# Designing a minibinder for an Acinetobacter glycosyltransferase

The target is a glycosyltransferase family 25 protein from Acinetobacter bereziniae.

Target sequence: MNFVISLASAKERRLHIVNEFQAQNIEFIFFDAIQPEQISSMEEKYGISLINSGLTAGEKACFFSHVEIWNIAVSKEMKYIAIFEDDVFFS

Starting minibinder: DPDRRPLQVWVLDDDGRLVEVRATAPFPDGLSVVTASADLEENFSSARRPRLDGYLDRLRAAGAEILAVFASGRRAFVAVLSDEPLVLR

This is the structural model for those sequences.
Amino acid sequence: MNFVISLASAKERRLHIVNEFQAQNIEFIFFDAIQPEQISSMEEKYGISLINSGLTAGEKACFFSHVEIWNIAVSKEMKYIAIFEDDVFFS
Amino acid sequence: DPDRRPLQVWVLDDDGRLVEVRATAPFPDGLSVVTASADLEENFSSARRPRLDGYLDRLRAAGAEILAVFASGRRAFVAVLSDEPLVLR
Repeated sequence: MNFVISLASAKERRLHIVNEFQAQNIEFIFFDAIQPEQISSMEEKYGISLINSGLTAGEKACFFSHVEIWNIAVSKEMKYIAIFEDDVFFS
Repeated sequence: DPDRRPLQVWVLDDDGRLVEVRATAPFPDGLSVVTASADLEENFSSARRPRLDGYLDRLRAAGAEILAVFASGRRAFVAVLSDEPLVLR
């Protein structure tokens, strides 16, 4: 399964991604990128502390977006996944 | 739990040094991940890439299985599975 990490609010960018993947006949799922305000709940959920890591809020959010996708894949018994990043720097 | 290994995350900082960020949760074996990271391609495509690749080789030599490599800005994240504490020299 292919996942695209994207802000839920980035509607134009999401439409572009849909069109590109449809043109290639590639199946995928959007993943709503973790926001900085979700970091504490993610740390609690996974038992992972990034407080003393020296990472920025954006870096921590990026990390937890990947971790969440890995957990989804495991829970759905997927063996192989691909993760595409849709950086907030696009469009 | 022979089918579960601790997940560890290592971060390559701006100076190109690998710093362990301890993320120790049991993780099931058998998931393969391919990551297409725009920041990794953009920020680790030249002089910094051989340094990253060297650290990946050292992690593998220490017994780690690389689960994923991705970047946020100028920091690279390396998620690994390993039965043993990793020591990089």

All structures and changes in binding described here were predicted, not measured.

1. Ala76Val improved predicted binding and became the running best. Neither side chain at this strand position made steady contact with the target, so the effect was probably indirect. Elsewhere, binder Ser37 settled against target Glu85 and binder Ala38 gained a backbone hydrogen bond to target Asp87, while binder Val34 lost touch with target Ala82.

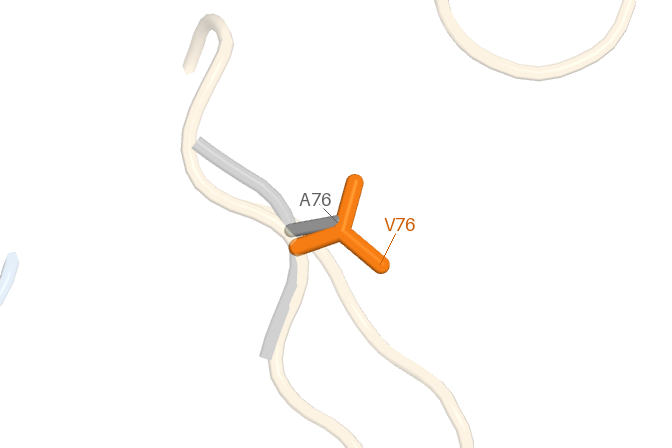
Ala76Val, with no target residue near enough to draw; close-ups show old side chains in gray, new ones in orange and target residues in blue. The close-ups each come from a single predicted structure, whose polar contacts are dashed; the text counts only contacts that most of the models share.

2. Arg4Val/Gly30Asp/Leu31Asp greatly reduced predicted binding, leaving no reliable placement for the binder. In the running best, loop residue Leu31 lay against target Ala73, Lys79 and Ile81, while the other two positions only grazed the target. A charge in that largely nonpolar spot may have been costly, though it was not tested alone.

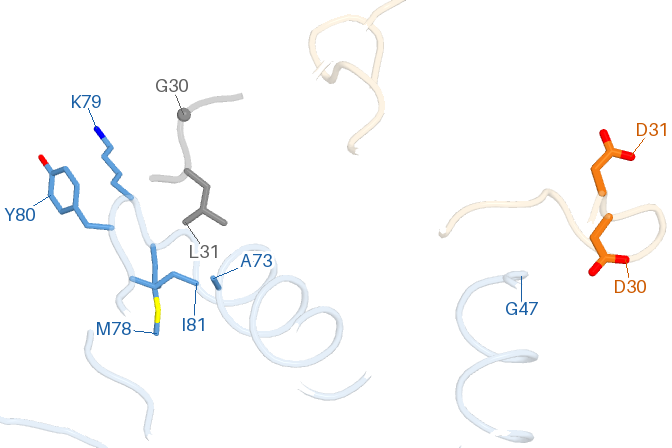
Leu31Asp and Gly30Asp, overlaid on the earlier pose, near target Ala73, Lys79 and Ile81.

3. Val33Ile/Ala38Ser left predicted binding essentially unchanged and was not kept. On the binder's third strand, Ile33 retained target Ile81 but traded Ile83 for Trp70. In the first helix, Ser38 added hydrogen bonding to target Asp87, with no net benefit from the pair.

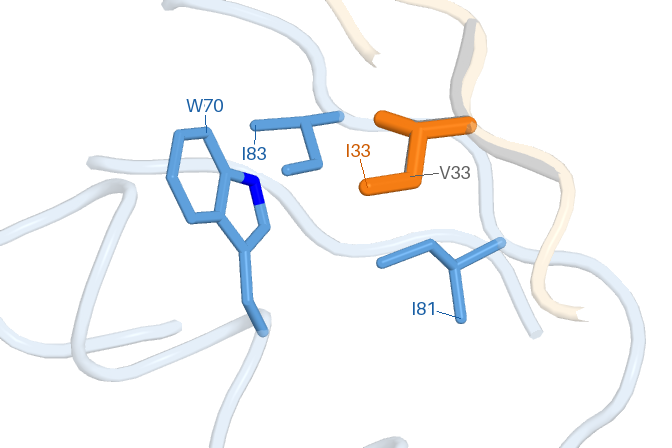
Val33Ile beside target Trp70, Ile81 and Ile83.

4. Arg74Pro/Val76Ala was predicted to weaken binding. Pro74, in a loop, only brushed target Glu59. With alanine back at 76, the Ser37 contact and Ala38 hydrogen bond gained in design 1 disappeared, and binder Asp39 sat near the like-charged target Glu85. This fits an indirect role for Val76, although the proline may have contributed.

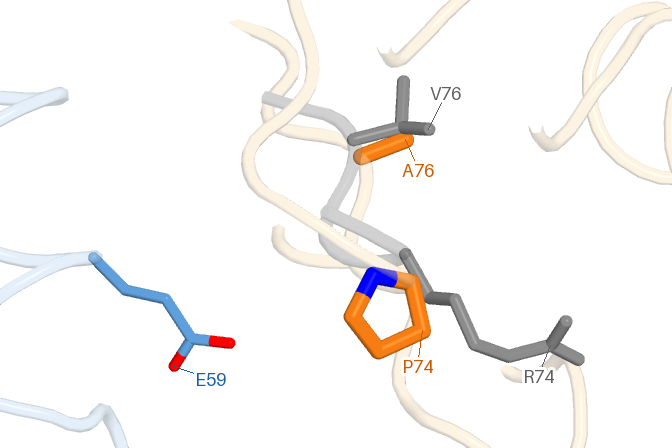
Arg74Pro and Val76Ala, with target Glu59.

5. With Ala25Leu/Phe27Gly, the modelled interaction got stronger, and both loop changes were carried forward. Leu25 reached target Tyr46, where alanine had made no lasting contact. Gly27 gave up the phenylalanine's contact with target Trp70, but binder Leu31 and Leu67 now met that ring. The new nonpolar packing plausibly outweighed what was lost.

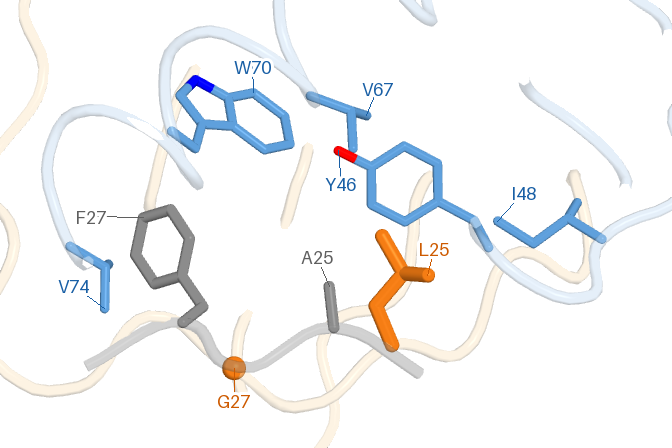
Ala25Leu and Phe27Gly among target Tyr46, Ile48, Val67, Trp70 and Val74.

6. Predicted affinity was much lower for Val34Ala/Ala68Pro. Ala34 kept its backbone hydrogen bonds to target Ile81 and Ile83, and Pro68 still touched target Trp70, but binder Leu31 and Leu67 both lost that tryptophan. Both changes put poorer strand formers into strands, so a distorted binder sheet is one possible explanation.

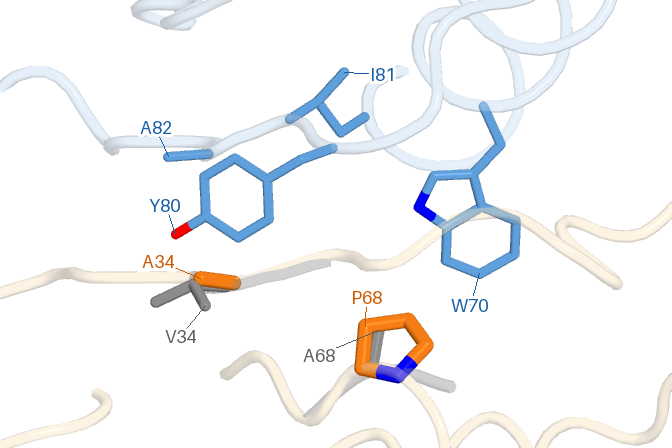
Val34Ala and Ala68Pro with target Trp70, Tyr80, Ile81 and Ala82.

7. Arg4Glu/Ala68Ser made no appreciable difference to predicted binding, and the running best stood. Position 4 lost only a glancing contact with target Val74. Ser68 rested against target Trp70 as alanine had, suggesting that a small polar side chain can fit there too.

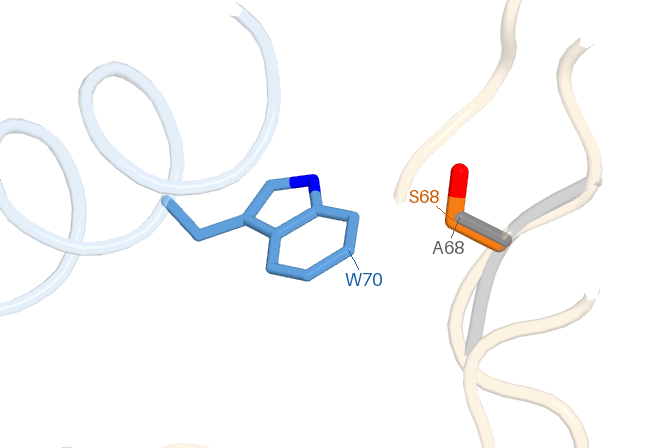
Ala68Ser next to target Trp70.

8. Phe77Ile reduced predicted binding. From the binder's fifth strand, phenylalanine had spanned target Leu55 and Phe63, whereas isoleucine reached only Phe63. Binder Phe70 also lost contact with target Cys62. This patch seems to need the reach of the aromatic ring as well as a nonpolar surface.

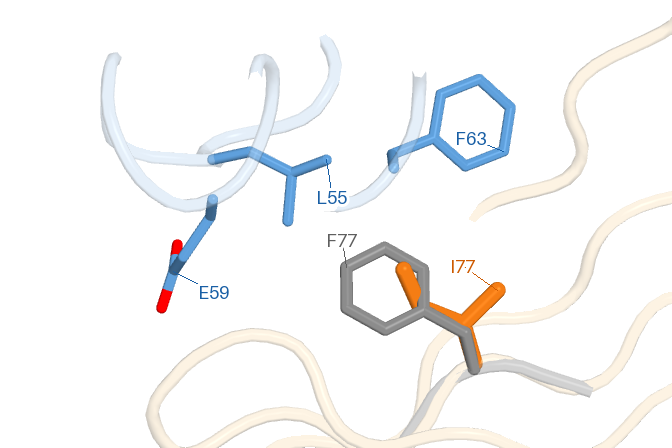
Phe77Ile with target Leu55, Glu59 and Phe63.

9. Ala71Phe was predicted to weaken binding sharply. Both side chains only skimmed target Cys62 and Glu85, so the contacts do not explain the result. The bulky ring may have been hard to accommodate in the binder's own fourth strand.

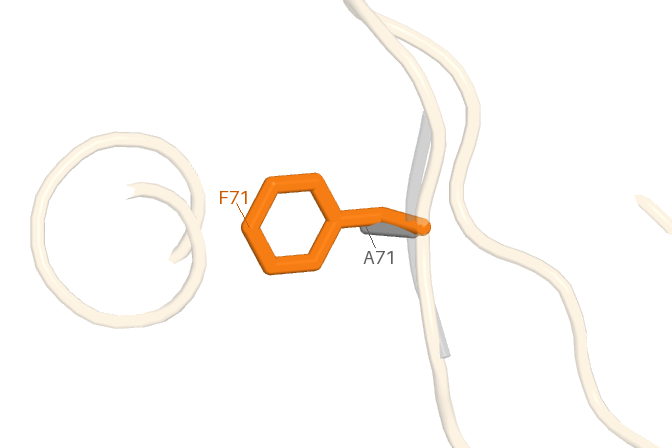
Ala71Phe, with no target residue close enough to be shown.

10. The modelled interaction got far weaker with Arg4His/Ser37Gly/Arg75Glu, and no dependable complex emerged. Binder Arg75 had formed a salt bridge with target Glu59 and a hydrogen bond to the backbone of target Gly54. Glutamate would be expected to repel Glu59, though removing the Ser37 side chain beside target Glu85 could also have mattered.

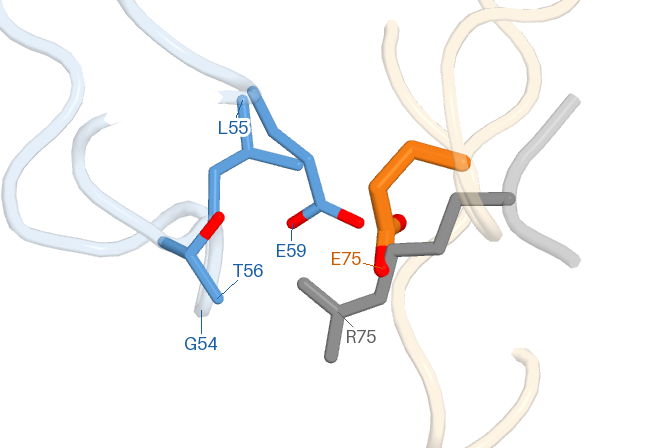
Arg75Glu near target Gly54, Leu55, Thr56 and Glu59.

11. Arg22Asp/Ala23Val/Ser72Tyr raised predicted affinity and became the running best. In the loop, Val23 added target Leu50 to alanine's contact with Ile48, while Asp22 made no steady contact. On the fourth strand, Tyr72 covered target Gly58 as well as Glu59 and Cys62. Binder Arg75 lost its hydrogen bond to target Gly54, but the broader packing may have more than compensated.

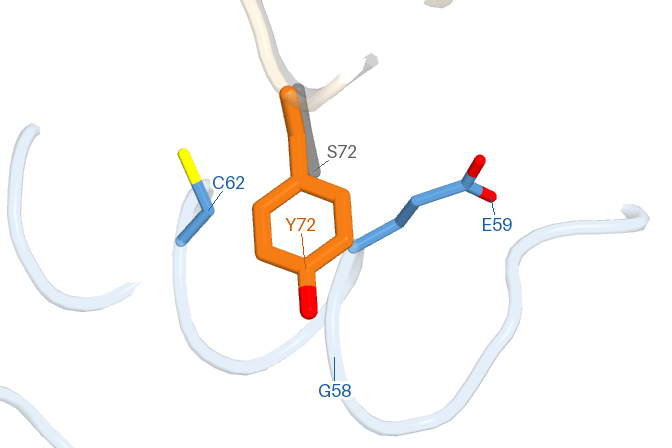
Ser72Tyr against target Gly58, Glu59 and Cys62.

12. Predicted binding was reduced by Leu31Phe. The ring kept leucine's contacts with target Trp70, Ala73 and Ile81 but lost Lys79. Leucine's branched, more adaptable shape apparently suited this site better than a larger, flat side chain.

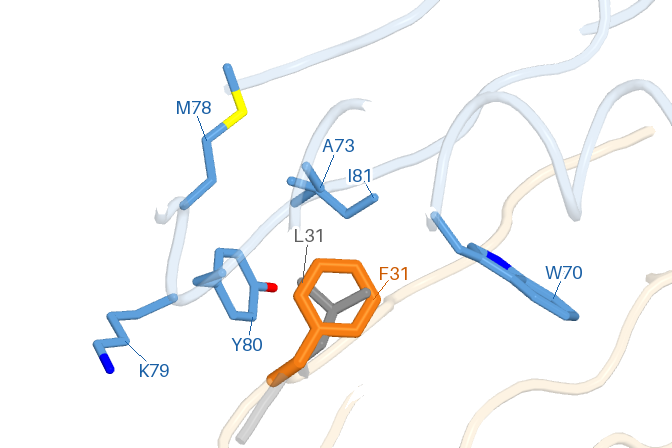
Leu31Phe among target Trp70, Ala73, Lys79 and Ile81.

13. Asp39Glu lowered predicted affinity. Asp39, in the binder's first helix, had sat close to the like-charged target Asp87, and glutamate made only marginal contact there. Binder Arg75 even regained its hydrogen bond to target Gly54, so the contacts offer no clear reason for the decline.

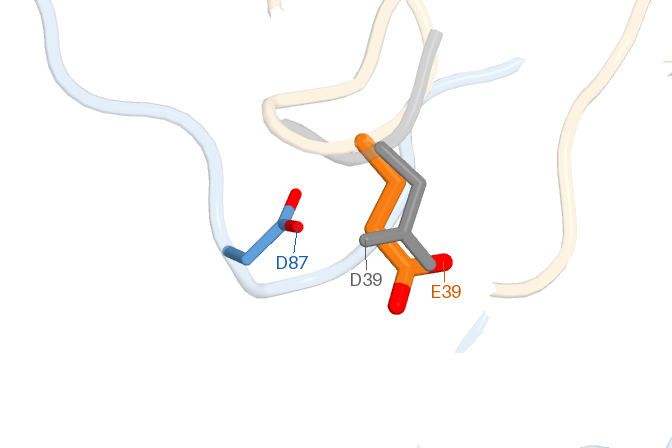
Asp39Glu near target Asp87.

14. With Asp39Gln/Leu67Ile/Arg75Ile, the modelled interaction got weaker. Gln39 removed the like-charge pairing with target Asp87, but Ile67 no longer held target Trp70, and Ile75 lay against target Glu59 without being able to form a salt bridge. Either loss could have contributed, as could replacing Asp39.

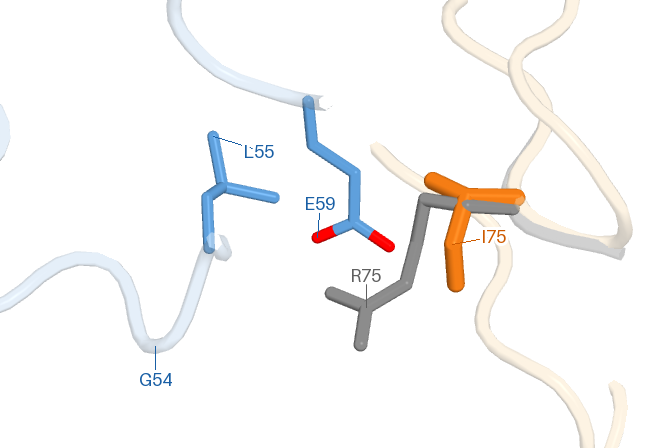
Arg75Ile with target Gly54, Leu55 and Glu59.

15. Leu67Asn was predicted to weaken binding. Leucine on the fourth strand had leaned on target Trp70, and the shorter, polar asparagine made no stable contact. Since isoleucine also lost the ring in design 14, leucine's shape probably mattered along with its hydrophobicity.

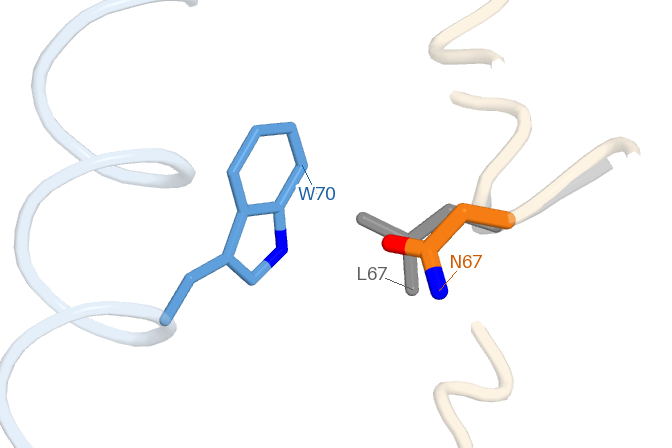
Leu67Asn beside target Trp70.

16. Leu25Lys/Ser37Asp cut predicted binding severely, and the binder could not be placed with confidence. In the running best, Leu25 nestled among target Tyr46, Ile48 and Val67, an unfavorable setting for a charge. Asp37 would also bring an acid up to target Glu85. Either mismatch, or both, could be responsible.

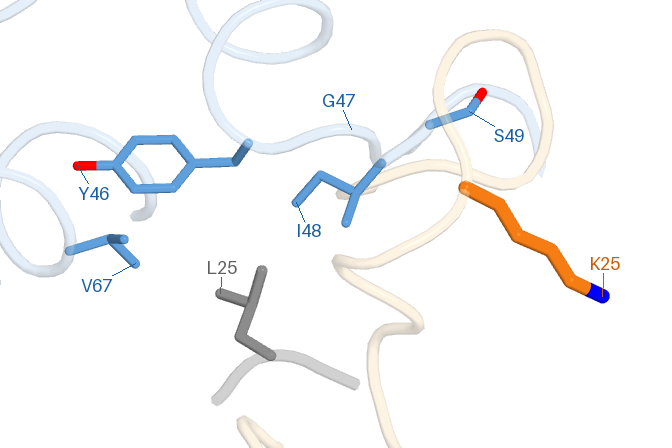
Leu25Lys, overlaid on the earlier pose, near target Tyr46, Ile48 and Val67.

17. For Gly30Asp/Ser32Pro, predicted affinity was far lower, with no trustworthy binding mode. The backbone of binder Ser32 had hydrogen-bonded to target Lys79 and Ile81, and proline lacks the amide hydrogen that this strand pairing uses. However, Gly30Asp was also present in design 2, so losing the loop glycine may share the blame.

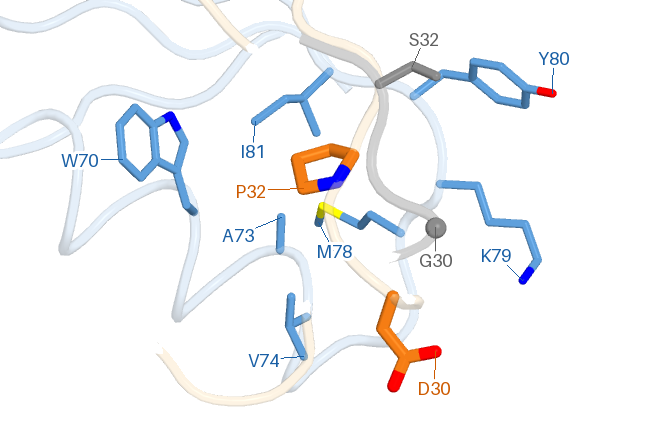
Ser32Pro and Gly30Asp, overlaid on the earlier pose, near target Lys79, Tyr80 and Ile81.

18. Val33His/Arg75Tyr greatly weakened the modelled interaction and yielded no convincing complex. Histidine would put a polar ring where valine had met target Ile81 and Ile83, and tyrosine could not preserve the salt bridge to target Glu59. Their separate effects remain unknown.

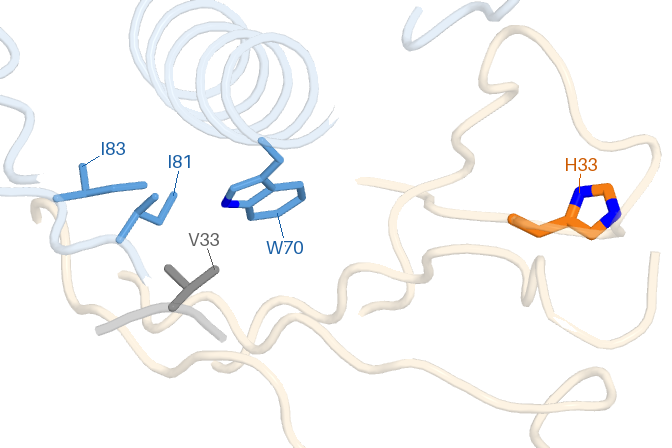
Val33His, overlaid on the earlier pose, with target Trp70, Ile81 and Ile83.

The best design overall was design 11, carrying Arg22Asp/Ala23Val/Ala25Leu/Phe27Gly/Ser72Tyr/Ala76Val. Its predicted binding was much stronger than the starting design's, and its interface was modelled with confidence.

Final sequence: DPDRRPLQVWVLDDDGRLVEVDVTLPGPDGLSVVTASADLEENFSSARRPRLDGYLDRLRAAGAEILAVFAYGRRVFVAVLSDEPLVLR

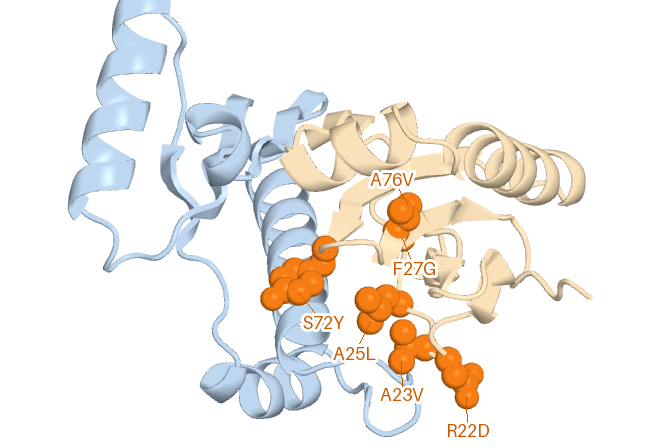
The final complex, with the target in pale blue, the binder in pale orange and side chains that differ from the start as orange spheres.

For this target, the predictions favor a paired strand beside a broad nonpolar face. Binder positions 32, 34 and 36 supply backbone hydrogen bonds along target Lys79 to Glu85, with valine or isoleucine at 33 facing target Ile81. Around target Trp70, they favor leucines at binder 31 and 67 and a small residue at 68, supported by Leu7 and Ala79. Binder Phe70 and Phe77 cover target Phe63, and Phe77 also reaches Leu55.

At the edges, the favored combination has binder Val23 and Leu25 on the nonpolar patch around target Ile48, Tyr72 over target Gly58 to Cys62, and a positive Arg75 opposite target Glu59. Binder Val76 and Asp39 are also preferred, for reasons their own contacts do not reveal.

The predictions argue against extra bulk at binder 31 or 71 and a smaller side chain at 77. Less firmly, because these changes came in combinations, they disfavor proline in the interface strands, charged or polar residues at 25, 31 and 33, aspartate at 30, and acids facing target Glu59 or Glu85.